Design review of a minibinder against an AbiEii/AbiGii family nucleotidyl transferase

This site posed a problem of mixed chemistry: a binder had to cover nonpolar side chains spread over helices, a strand and a loop, while accommodating the charges and backbone groups among them. The target was a nucleotidyl transferase AbiEii/AbiGii toxin family protein from the Terrabacteria group, and the binder had 77 residues. The structures and binding effects described here, however plausible, were computed rather than measured.

Target sequence: MTIIEQMINKYNPITLEDKKHAIKEVLQEVVLAGLSKTDFFNHAAFYGGTALRIFYGMDRFSEDLDFSLLVSDDTFDIDKYFKPISDAVNSLGLNFEVSKKDKTLNSNIDSAFIKGNTKETLITIYSSSSDSRLIIHNEKIIIKFEVDVNPPLYAQTEIKFRLLPFPYQVRVYDASSLFAGKIHAVIARSWKNHIKGRDLYDYVYYLSLDTKVNLKHLEARLKQTKTIDENIKLSKDFLINILEKRFDEIDYDIAKSDVRPFIKDQATLDLWSNNFFKSITEQIKVDLEETND

Starting binder: MSEEEKRLKKLMKELLEESEEVADILEKLPGVNKEYGKHYREFAKMLKKGLEEGKYSKSPDHFDPEELREFVKGLRQ

Predicted starting complex, target first:
């Protein structure tokens, strides 16, 4: 059995959609392995939902590769890593292309897409065409790769190993800094006046692990987006107050409807209410840097 | 020896054994498999050196040796 088949089988995919998801996740791991052999992790850290999934045990599917430079650099160009990425993926016998996403004016995000034909990929991996007969000719497997080139200060990072496809190192945000990023998303992110249900789902997940918040990093994030005034010093009590105000603004029926397609265990959504989110938020813990003498 | 050091030593021994077996299999195969086998061999050398020197790194602490065992089993099929 090939290396890529075995990595896919680790996800125990049953349906065709399960196989497509497993292929995306394995390709994410292969891309990380390929990047580890360049200078990329000298300058950048892996973070976001997929870092939470791979390194911190989150159980929902996460599609994107999110990275942050360690230091702001508006000269950074993601193109430098296109060949290393395509080489890592295509060394498995695949035919994926890497292309730059056109940058929105004044965007701090440098983005690329890693794309391959779904039908061709299934045939290559399984040496069989039975499932591929259900796929239209032009369907693509797409992985988005993003780098924040103007990161907020004070994120903490660590080096973690992965074993498959080979032993490699990744610089990754620590859990406290990942949680700070998620809290910022809960407070500040809107999609047509609605919160993404996944942001609330992940918020609950971090609290279930008793994760401490990197309060200094969260403060920097909130100031960068002008969510709080530059003169405010973020404290635990201030954070709880702004979260509770945010929870008052949420339509929980809309938030639950938004997240239902991305989770398997629907029973957790039965708990979601203003009182629930306020109650769990009283349990929030912050790191050591919040203490005042 | 502390309980943490005993745990790390046991973990490193298990990872060493499985990494050497993965490397043995992959290095006999052409293409990318051979290069991956070299990476496992290098990792095994690092683990062996740490064990010989009594230096028990926490870097592999989040690894599961069972993951490599299942991987070896699949490579033999």
């Amino acid at each position: 059995m090939t290396i890529i088949e075995q990595m896919i089988n680790k996800y125990n995919p049953i349906t065709l959609e399960d196989k497509k998801h497993a292929i995306k996740e394995v390709l994410q791991e292969v891309v990380l392995a390929g990047l580890s052999k360049t200078d990329f992790f000298n300058h950048a850290a892996f973070y976001g939902g997929t870092a939470l999934r791979i390194f911190y045990g989150m159980d929902r599917f996460s599609e994107d590769l999110d990275f942050s430079l360690l230091v702001s650099d508006d000269t950074f160009d993601i193109d430098k890593y296109f060949k290393p990425i395509s080489d890592a993926v295509n060394s498995l016998g695949l035919n994926f292309e890497v292309s730059k996403k056109d940058k929105t004016l004044n965007s701090n995000i440098d983005s690329a897409f890693i794309k391959g034909n779904t039908k061709e990929t299934l045939i290559t991996i399984y040496s069989s065409s039975s499932d591929s007969r259900l796929i239209i000719h032009n369907e693509k497997i797409i992985i988005k790769f993003e780098v924040d080139v103007n990161p907020p200060l004070y994120a903490q990072t660590e080096i973690k190993f992965r074993l498959l496809p080979f032993p490699y190192q990744v610089r990754v945000y620590d859990a406290s800094s990942l949680f700070a990023g998620k809290i910022h998303a809960v407070i500040a992110r809107s999609w047509k006046n609605h919160i993404k249900g996944r942001d609330l789902y992940d918020y609950v997940y971090y609290l279930s692990l008793d994760t401490k918040v990197n309060l200094k990093h969260l403060e920097a994030r909130l100031k960068q987006t002008k969510t709080i005034d530059e003169n405010i010093k973020l404290s635990k009590d201030f954070l709880i107050n702004i979260l509770e105000k945010r929870f008052d603004e949420i339509d929980y029926d809309i938030a639950k409807s938004d997240v239902r397609p991305f989770i398997k265990d629907q029973a957790t959504l039965d708990l979601w209410s203003n009182n629930f989110f306020k109650s769990i938020t009283e349990q929030i813990k912050v790191d050591l840097e919040e203490t005042n003498d | 020896m502390s309980e943490e050091e005993k745990r790390l030593k046991k973990l490193m021994k298990e990872l060493l054994e499985e990494s050497e077996e993965v490397a043995d299999i992959l290095e006999k195969l052409p293409g990318v498999n051979k290069e991956y086998g070299k990476h496992y061999r290098e990792f095994a050398k690092m683990l062996k050196k740490g064990l010989e020197e009594g230096k028990y790194s926490k870097s592999p602490d989040h690894f599961d040796p069972e993951e490599l065992r299942e991987f070896v089993k699949g490579l033999r099929q």

At the start, the binder's second helix laid Tyr36, His39, Tyr40 and Phe43 along the target's Phe161 to Pro167 stretch. The following binder loop met the target strand, and the third helix reached target Ile3, Gln6 and Lys10. Each mutant was made from, and compared with, the best design so far, called the parent.

Introduced into this binder, p.Val32Thr, p.Tyr40Leu and p.Gly74Met were a large setback for predicted binding. Binder Tyr40 had hydrogen-bonded to the backbone of target Leu163 and Pro165, whereas leucine made no lasting contact. Thr32 only grazed target Ser91, Met74 gained contacts from the third helix, and the pose shifted. Losing the tyrosine was a plausible cause, though not an isolated one.

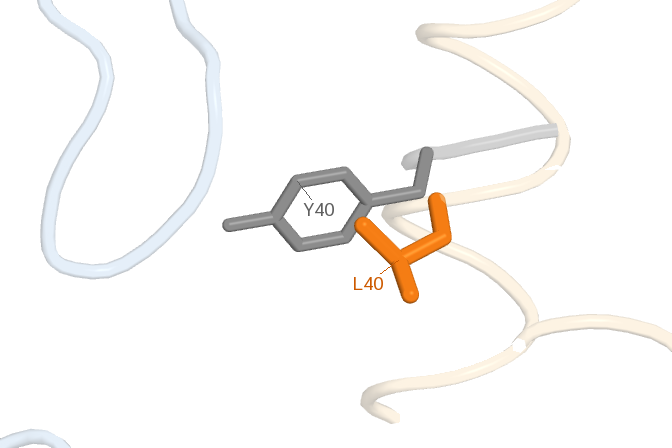
The p.Tyr40Leu site, with the old binder laid onto the new pose, shows the old side chain in gray and the new in orange; target residues, blue in close-ups, were too distant to draw. The close-ups each come from a single predicted structure, whose polar contacts are dashed; the text follows the consensus of the predictions, so the two can differ.

Basically, p.Asn33Glu, p.Pro60Leu and p.Phe71Thr pushed predicted binding upward. Glu33 in the binder's second helix reached target Thr2, and loop residue Leu60 rested against target Phe161, which proline had not. Thr71 gave up the ring's nonpolar contacts but kept its backbone hydrogen bond to target Gln6, while binder Gly74 gained one to target Met1. The gains apparently outweighed the losses, and this mutant became the parent.

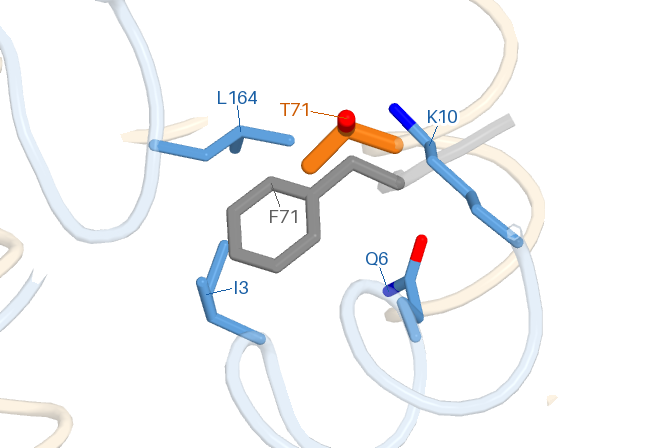
The p.Phe71Thr site is shown with target Ile3, Gln6, Lys10 and Leu164.

Had p.Leu26Lys, p.Tyr36Phe and p.Glu70Asp gone ahead, the parent would have been by far the better predicted binder. Lys26 in the first helix put a charge beside nonpolar target Ile3, and Phe36 kept target Pro165 and Phe166 but lost Ile4. Binder position 70 had little contact either way. Partly burying the lysine or removing the tyrosine hydroxyl may have been costly.

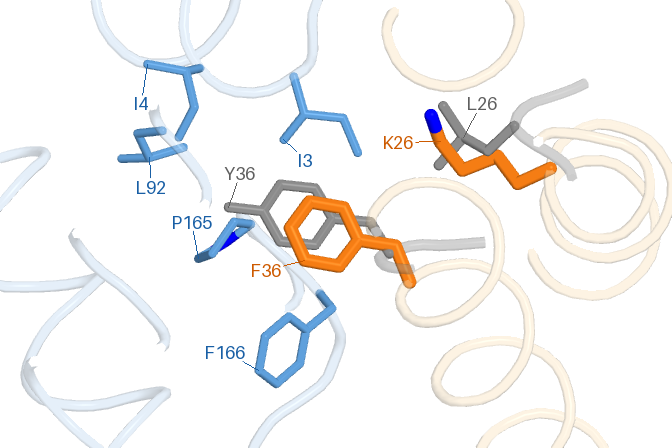
Mutations p.Tyr36Phe and p.Leu26Lys appear with target Ile3, Ile4, Leu92, Pro165 and Phe166.

The mutant assessed next carried p.Val32Trp, p.Phe43Arg and p.Ser59Leu, and its predicted binding was far weaker than the parent's. No reliable complex emerged, so new contacts could not be read. In the parent, Phe43 lay among target Phe161, Leu163 and Pro167, a nonpolar patch that presumably suited arginine poorly.

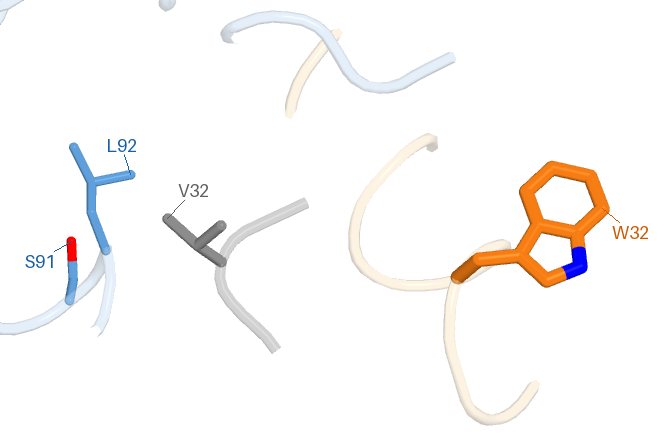
The p.Val32Trp site, with the mutant laid onto the parent's pose, is shown beside target Ser91 and Leu92.

Together, p.Tyr40Ile and p.Leu68Trp probably impaired binding, and by a wide computed margin. Binder Ile40 touched only target Pro167, losing Phe166 and the hydrogen bond to the Leu163 backbone. Trp68 in the third helix kept target Leu163 and added Pro167, so suspicion fell more on the short, hydroxyl-free isoleucine.

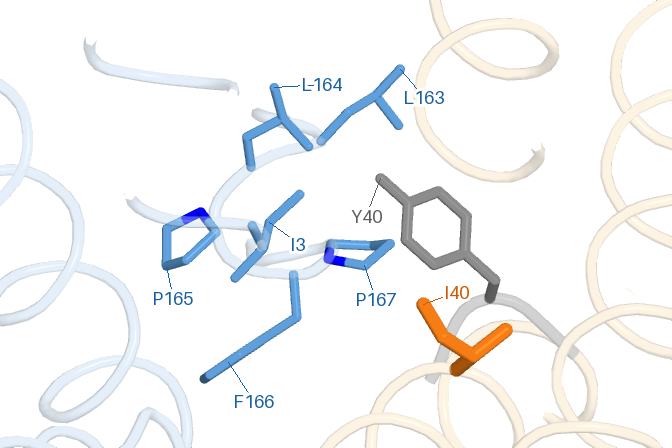
The p.Tyr40Ile site is shown with target Ile3 and Leu163 through Pro167.

The predicted affinity of the p.Gly74Tyr and p.Gln77Leu mutant, set against the parent, came out behind. Binder Tyr74 leaned on target Met1 and Gln6, but the backbone hydrogen bonds to those residues from binder positions 74 and 71 disappeared. Terminal Leu77 stayed clear of the target. The bulky ring may have displaced the end of the helix.

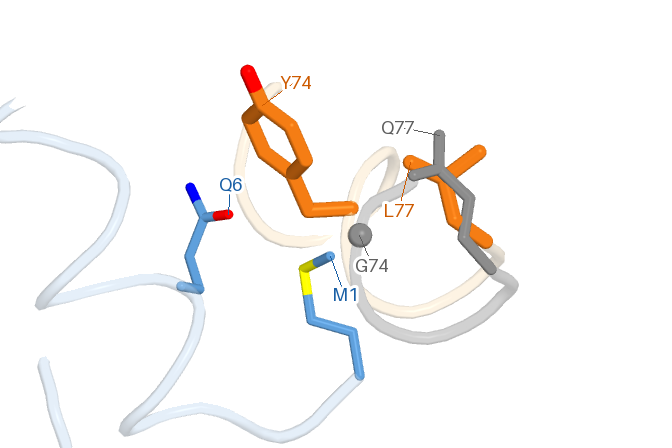
Mutations p.Gly74Tyr and p.Gln77Leu appear with target Met1 and Gln6.

Introduced into the parent, p.Tyr36Met and p.Leu75Lys were a major setback for modelled binding. Met36 reached target Ile3 but abandoned Ile4, Pro165 and Phe166, so it no longer bridged the target's helix and loop. In the third helix, Lys75 lost the leucine's contact with target Ile3. Either loss of nonpolar cover could have contributed.

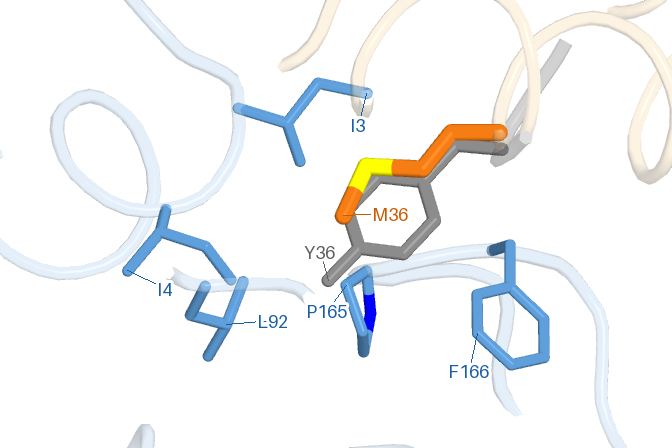
The p.Tyr36Met site is shown with target Ile3, Ile4, Leu92, Pro165 and Phe166.

In essence, p.Glu33Val and p.Glu35Lys pushed predicted binding sharply downward. Binder Val33 lost the contact with target Thr2, while position 35, also in the second helix, had no stable partner before or after. The contacts did not explain so large a fall, though the shift toward positive charge may have mattered.

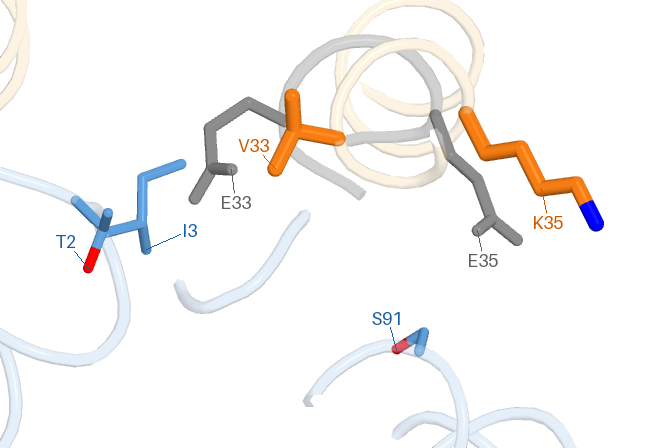
Mutations p.Glu33Val and p.Glu35Lys appear with target Thr2, Ile3 and Ser91.

Had p.Gly31Asp, p.His39Phe and p.Gly74Lys been adopted, the parent would have remained the better predicted binder. Phe39 still lay against target Lys37 and Phe166 but could not hydrogen-bond to the lysine as histidine had. Lys74 kept its backbone bond to target Met1, and loop residue Asp31 stayed off the interface. The cost may have come from the lost bond or from replacing either glycine.

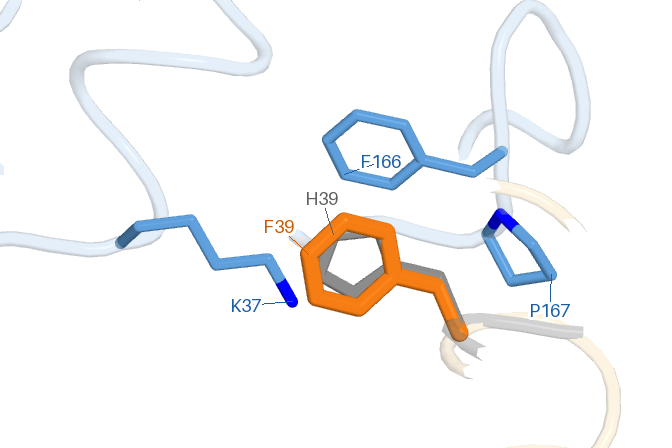
The p.His39Phe site is shown with target Lys37, Phe166 and Pro167.

For the mutant combining p.Tyr40Ile and p.His62Met, computed binding was far weaker than the parent's. Binder Ile40 again retained only target Pro167. In the binder loop, His62 had touched target Lys160 and hydrogen-bonded to the Phe161 backbone, whereas methionine merely brushed the strand. Both mutations removed a polar partner for the target backbone, a likely source of the loss.

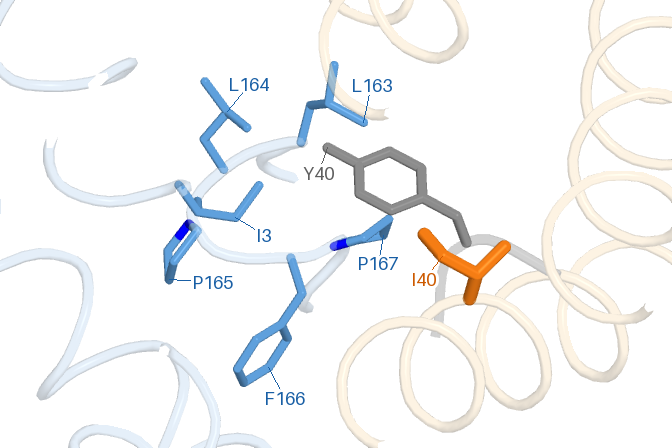
Mutation p.Tyr40Ile appears with target Ile3 and the Leu163 to Pro167 loop.

The combination of p.Val32Tyr, p.Ser59Asn and p.Phe63Trp probably made no real difference to binding, as modelled. Tyr32 kept target Ser91 and Leu92 and added Ile4. In the binder loop, Asn59 lost the backbone hydrogen bond to target Phe161, while Trp63 gained a bond to that backbone but covered less of the nearby nonpolar surface. These changes may have cancelled, and the parent was retained.

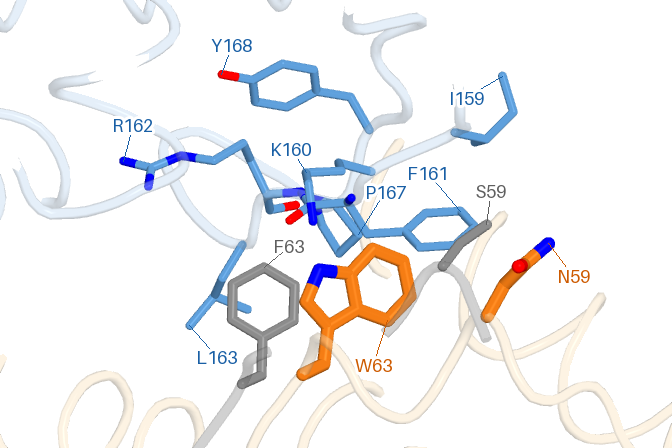
Mutations p.Phe63Trp and p.Ser59Asn appear with target Ile159 through Leu163, Pro167 and Tyr168.

The expected affinity of the p.Leu15Tyr and p.Tyr40Val mutant came out far behind the parent's. Tyr15 reached target Leu163 from the first helix, but Val40, like isoleucine before it, held only target Pro167. Binder Leu26 and Val32 lost their contacts too, suggesting that Tyr40 helped seat the wider interface.

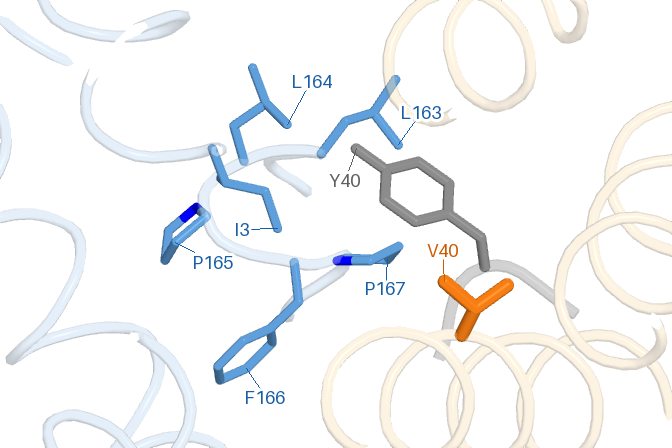
The p.Tyr40Val site is shown with target Ile3 and Leu163 through Pro167.

Introduced together, p.Pro30Gly, p.His39Phe and p.Thr71Phe were about neutral for predicted binding, and the parent stayed. Restored Phe71 regained target Ile3 and Leu164, Phe39 lost the hydrogen bond to target Lys37, and binder loop position 30 remained out of contact. Neither His39 nor Thr71 therefore seemed indispensable to the binder, although opposing effects could have been hidden.

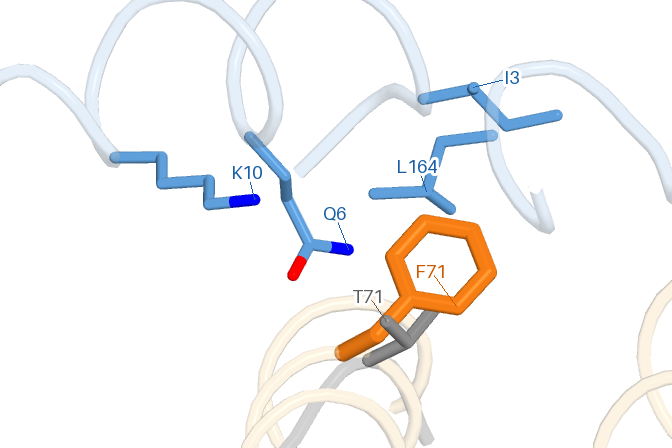
The p.Thr71Phe site is shown with target Ile3, Gln6, Lys10 and Leu164.

Basically, p.His39Phe, p.Tyr40Ile and p.Gly74Arg drove predicted binding steeply downward. The binder could not be placed with confidence, leaving no new contacts to interpret. Since Phe39 had been tolerated once, losing the hold of Tyr40 on the target loop was a likelier cause, perhaps compounded by Arg74 in the third helix.

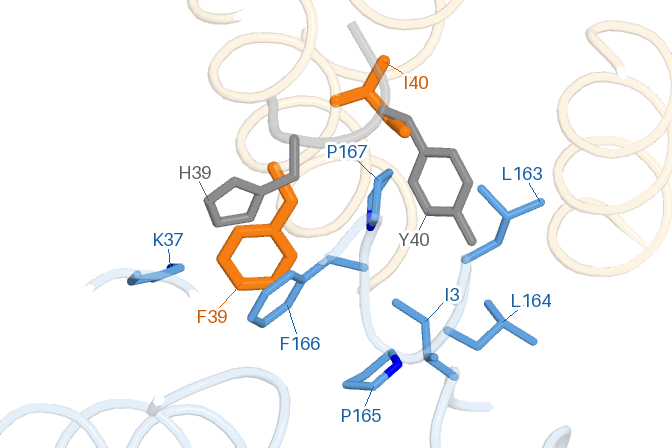
Mutations p.Tyr40Ile and p.His39Phe appear with target Ile3, Lys37 and Leu163 through Pro167.

If p.Tyr36Ile and p.Gly74Leu had gone ahead, the parent would have been the better binder by prediction. Ile36 met target Ile3 and Leu92 instead of Ile4, Pro165 and Phe166. Leu74 preserved the backbone bond to target Met1 and added contact with Gln6. As with methionine, an aliphatic side chain at binder position 36 seemed unable to reach the target loop.

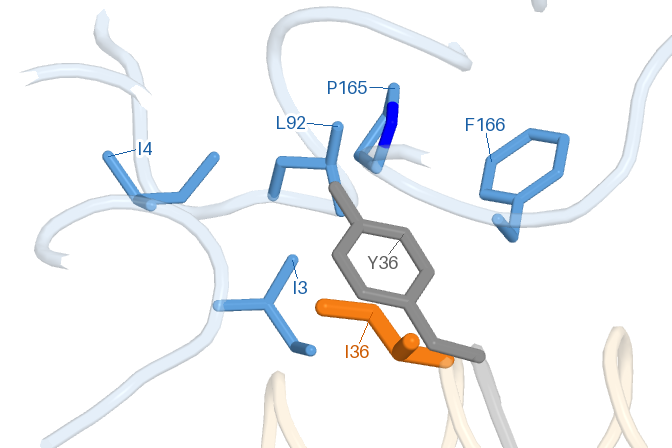
The p.Tyr36Ile site is shown with target Ile3, Ile4, Leu92, Pro165 and Phe166.

It was the p.Leu29Arg and p.Phe63Leu mutant that was assessed next, and its predicted binding was stronger than the parent's. Binder loop residue Leu29 had lacked a stable contact, but the long, polar arginine hydrogen-bonded to the backbone of target Met1. Leu63 kept target Phe161 and Leu163 while releasing Arg162. Binder Glu33 and Tyr40 gained bonds to the backbone of target Ile3 and Pro165, respectively, and binder Glu67 regained a salt bridge with target Lys10. These polar links may explain the gain, and both mutations were carried forward.

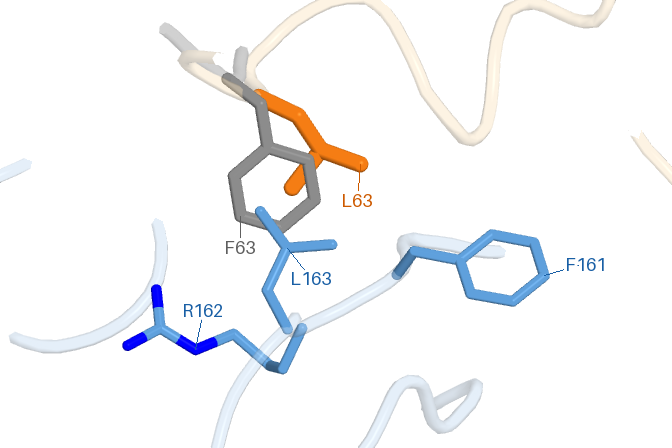
The p.Phe63Leu site is shown with target Phe161, Arg162 and Leu163.

Mutations p.Phe43Leu, p.His62Val and p.Gln77Leu probably impaired binding, according to the prediction. Leu43 kept target Pro167 but lost Phe161 and Leu163, and Val62 could not replace the histidine's bond to the target backbone. Binder Ser59 also came off the strand, while position 77 remained marginal. A loosened grip around target Phe161 was the likely reason.

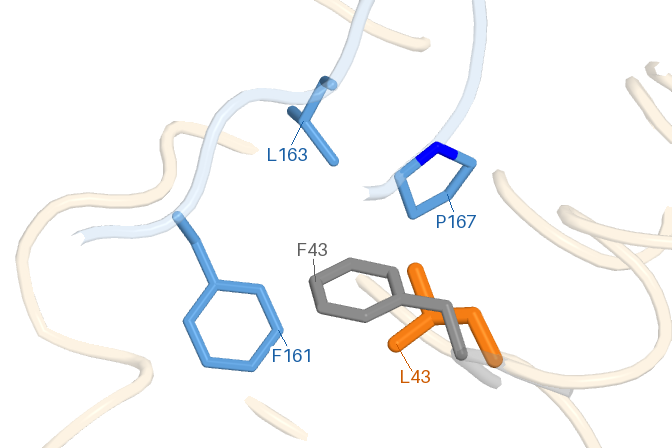
The p.Phe43Leu site is shown with target Phe161, Leu163 and Pro167.

The best design of the series carried p.Leu29Arg, p.Asn33Glu, p.Pro60Leu, p.Phe63Leu and p.Phe71Thr. Its predicted binding was far better than that of the starting binder, and its interface was modelled with confidence.

Final binder: MSEEEKRLKKLMKELLEESEEVADILEKRPGVEKEYGKHYREFAKMLKKGLEEGKYSKSLDHLDPEELRETVKGLRQ

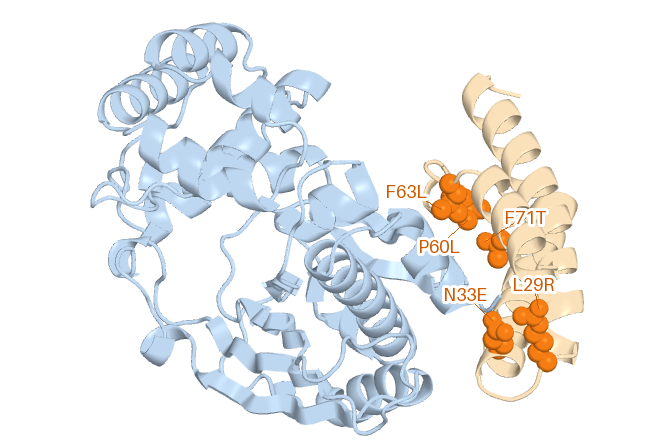
The whole final complex shows the target in pale blue and the binder in pale orange, with side chains that differ from the start as orange spheres.

Overall, the predictions favored a binder that covered the target's Phe161 to Pro167 stretch with aromatic side chains while hydrogen-bonding to its backbone. The evidence was strongest for binder Tyr40, whose ring and hydroxyl could do both jobs: every mutant with leucine, isoleucine or valine there fared far worse. Mutants replacing binder Tyr36, Phe43 or His62 also always lost ground, which argued for tyrosine, a nonpolar ring and a hydrogen-bonding side chain, respectively. No mutation was tested alone, so these assignments remained inferences.

Around that core, the predictions favored leucines at binder positions 60 and 63 against target Phe161, and long polar side chains, Arg29 and Glu33, reaching the target's amino-terminal backbone. Binder positions 32, 39, 59, 63 and 71 accepted alternatives in some combinations. The changes to avoid, judged by the mutants that contained them, were aliphatic replacements for the central aromatics, arginine at binder position 43, lysine in place of Leu26 or Leu75 beside target Ile3, removal of the binder's Glu33 and Glu35 pair, and large side chains in place of its Gly74.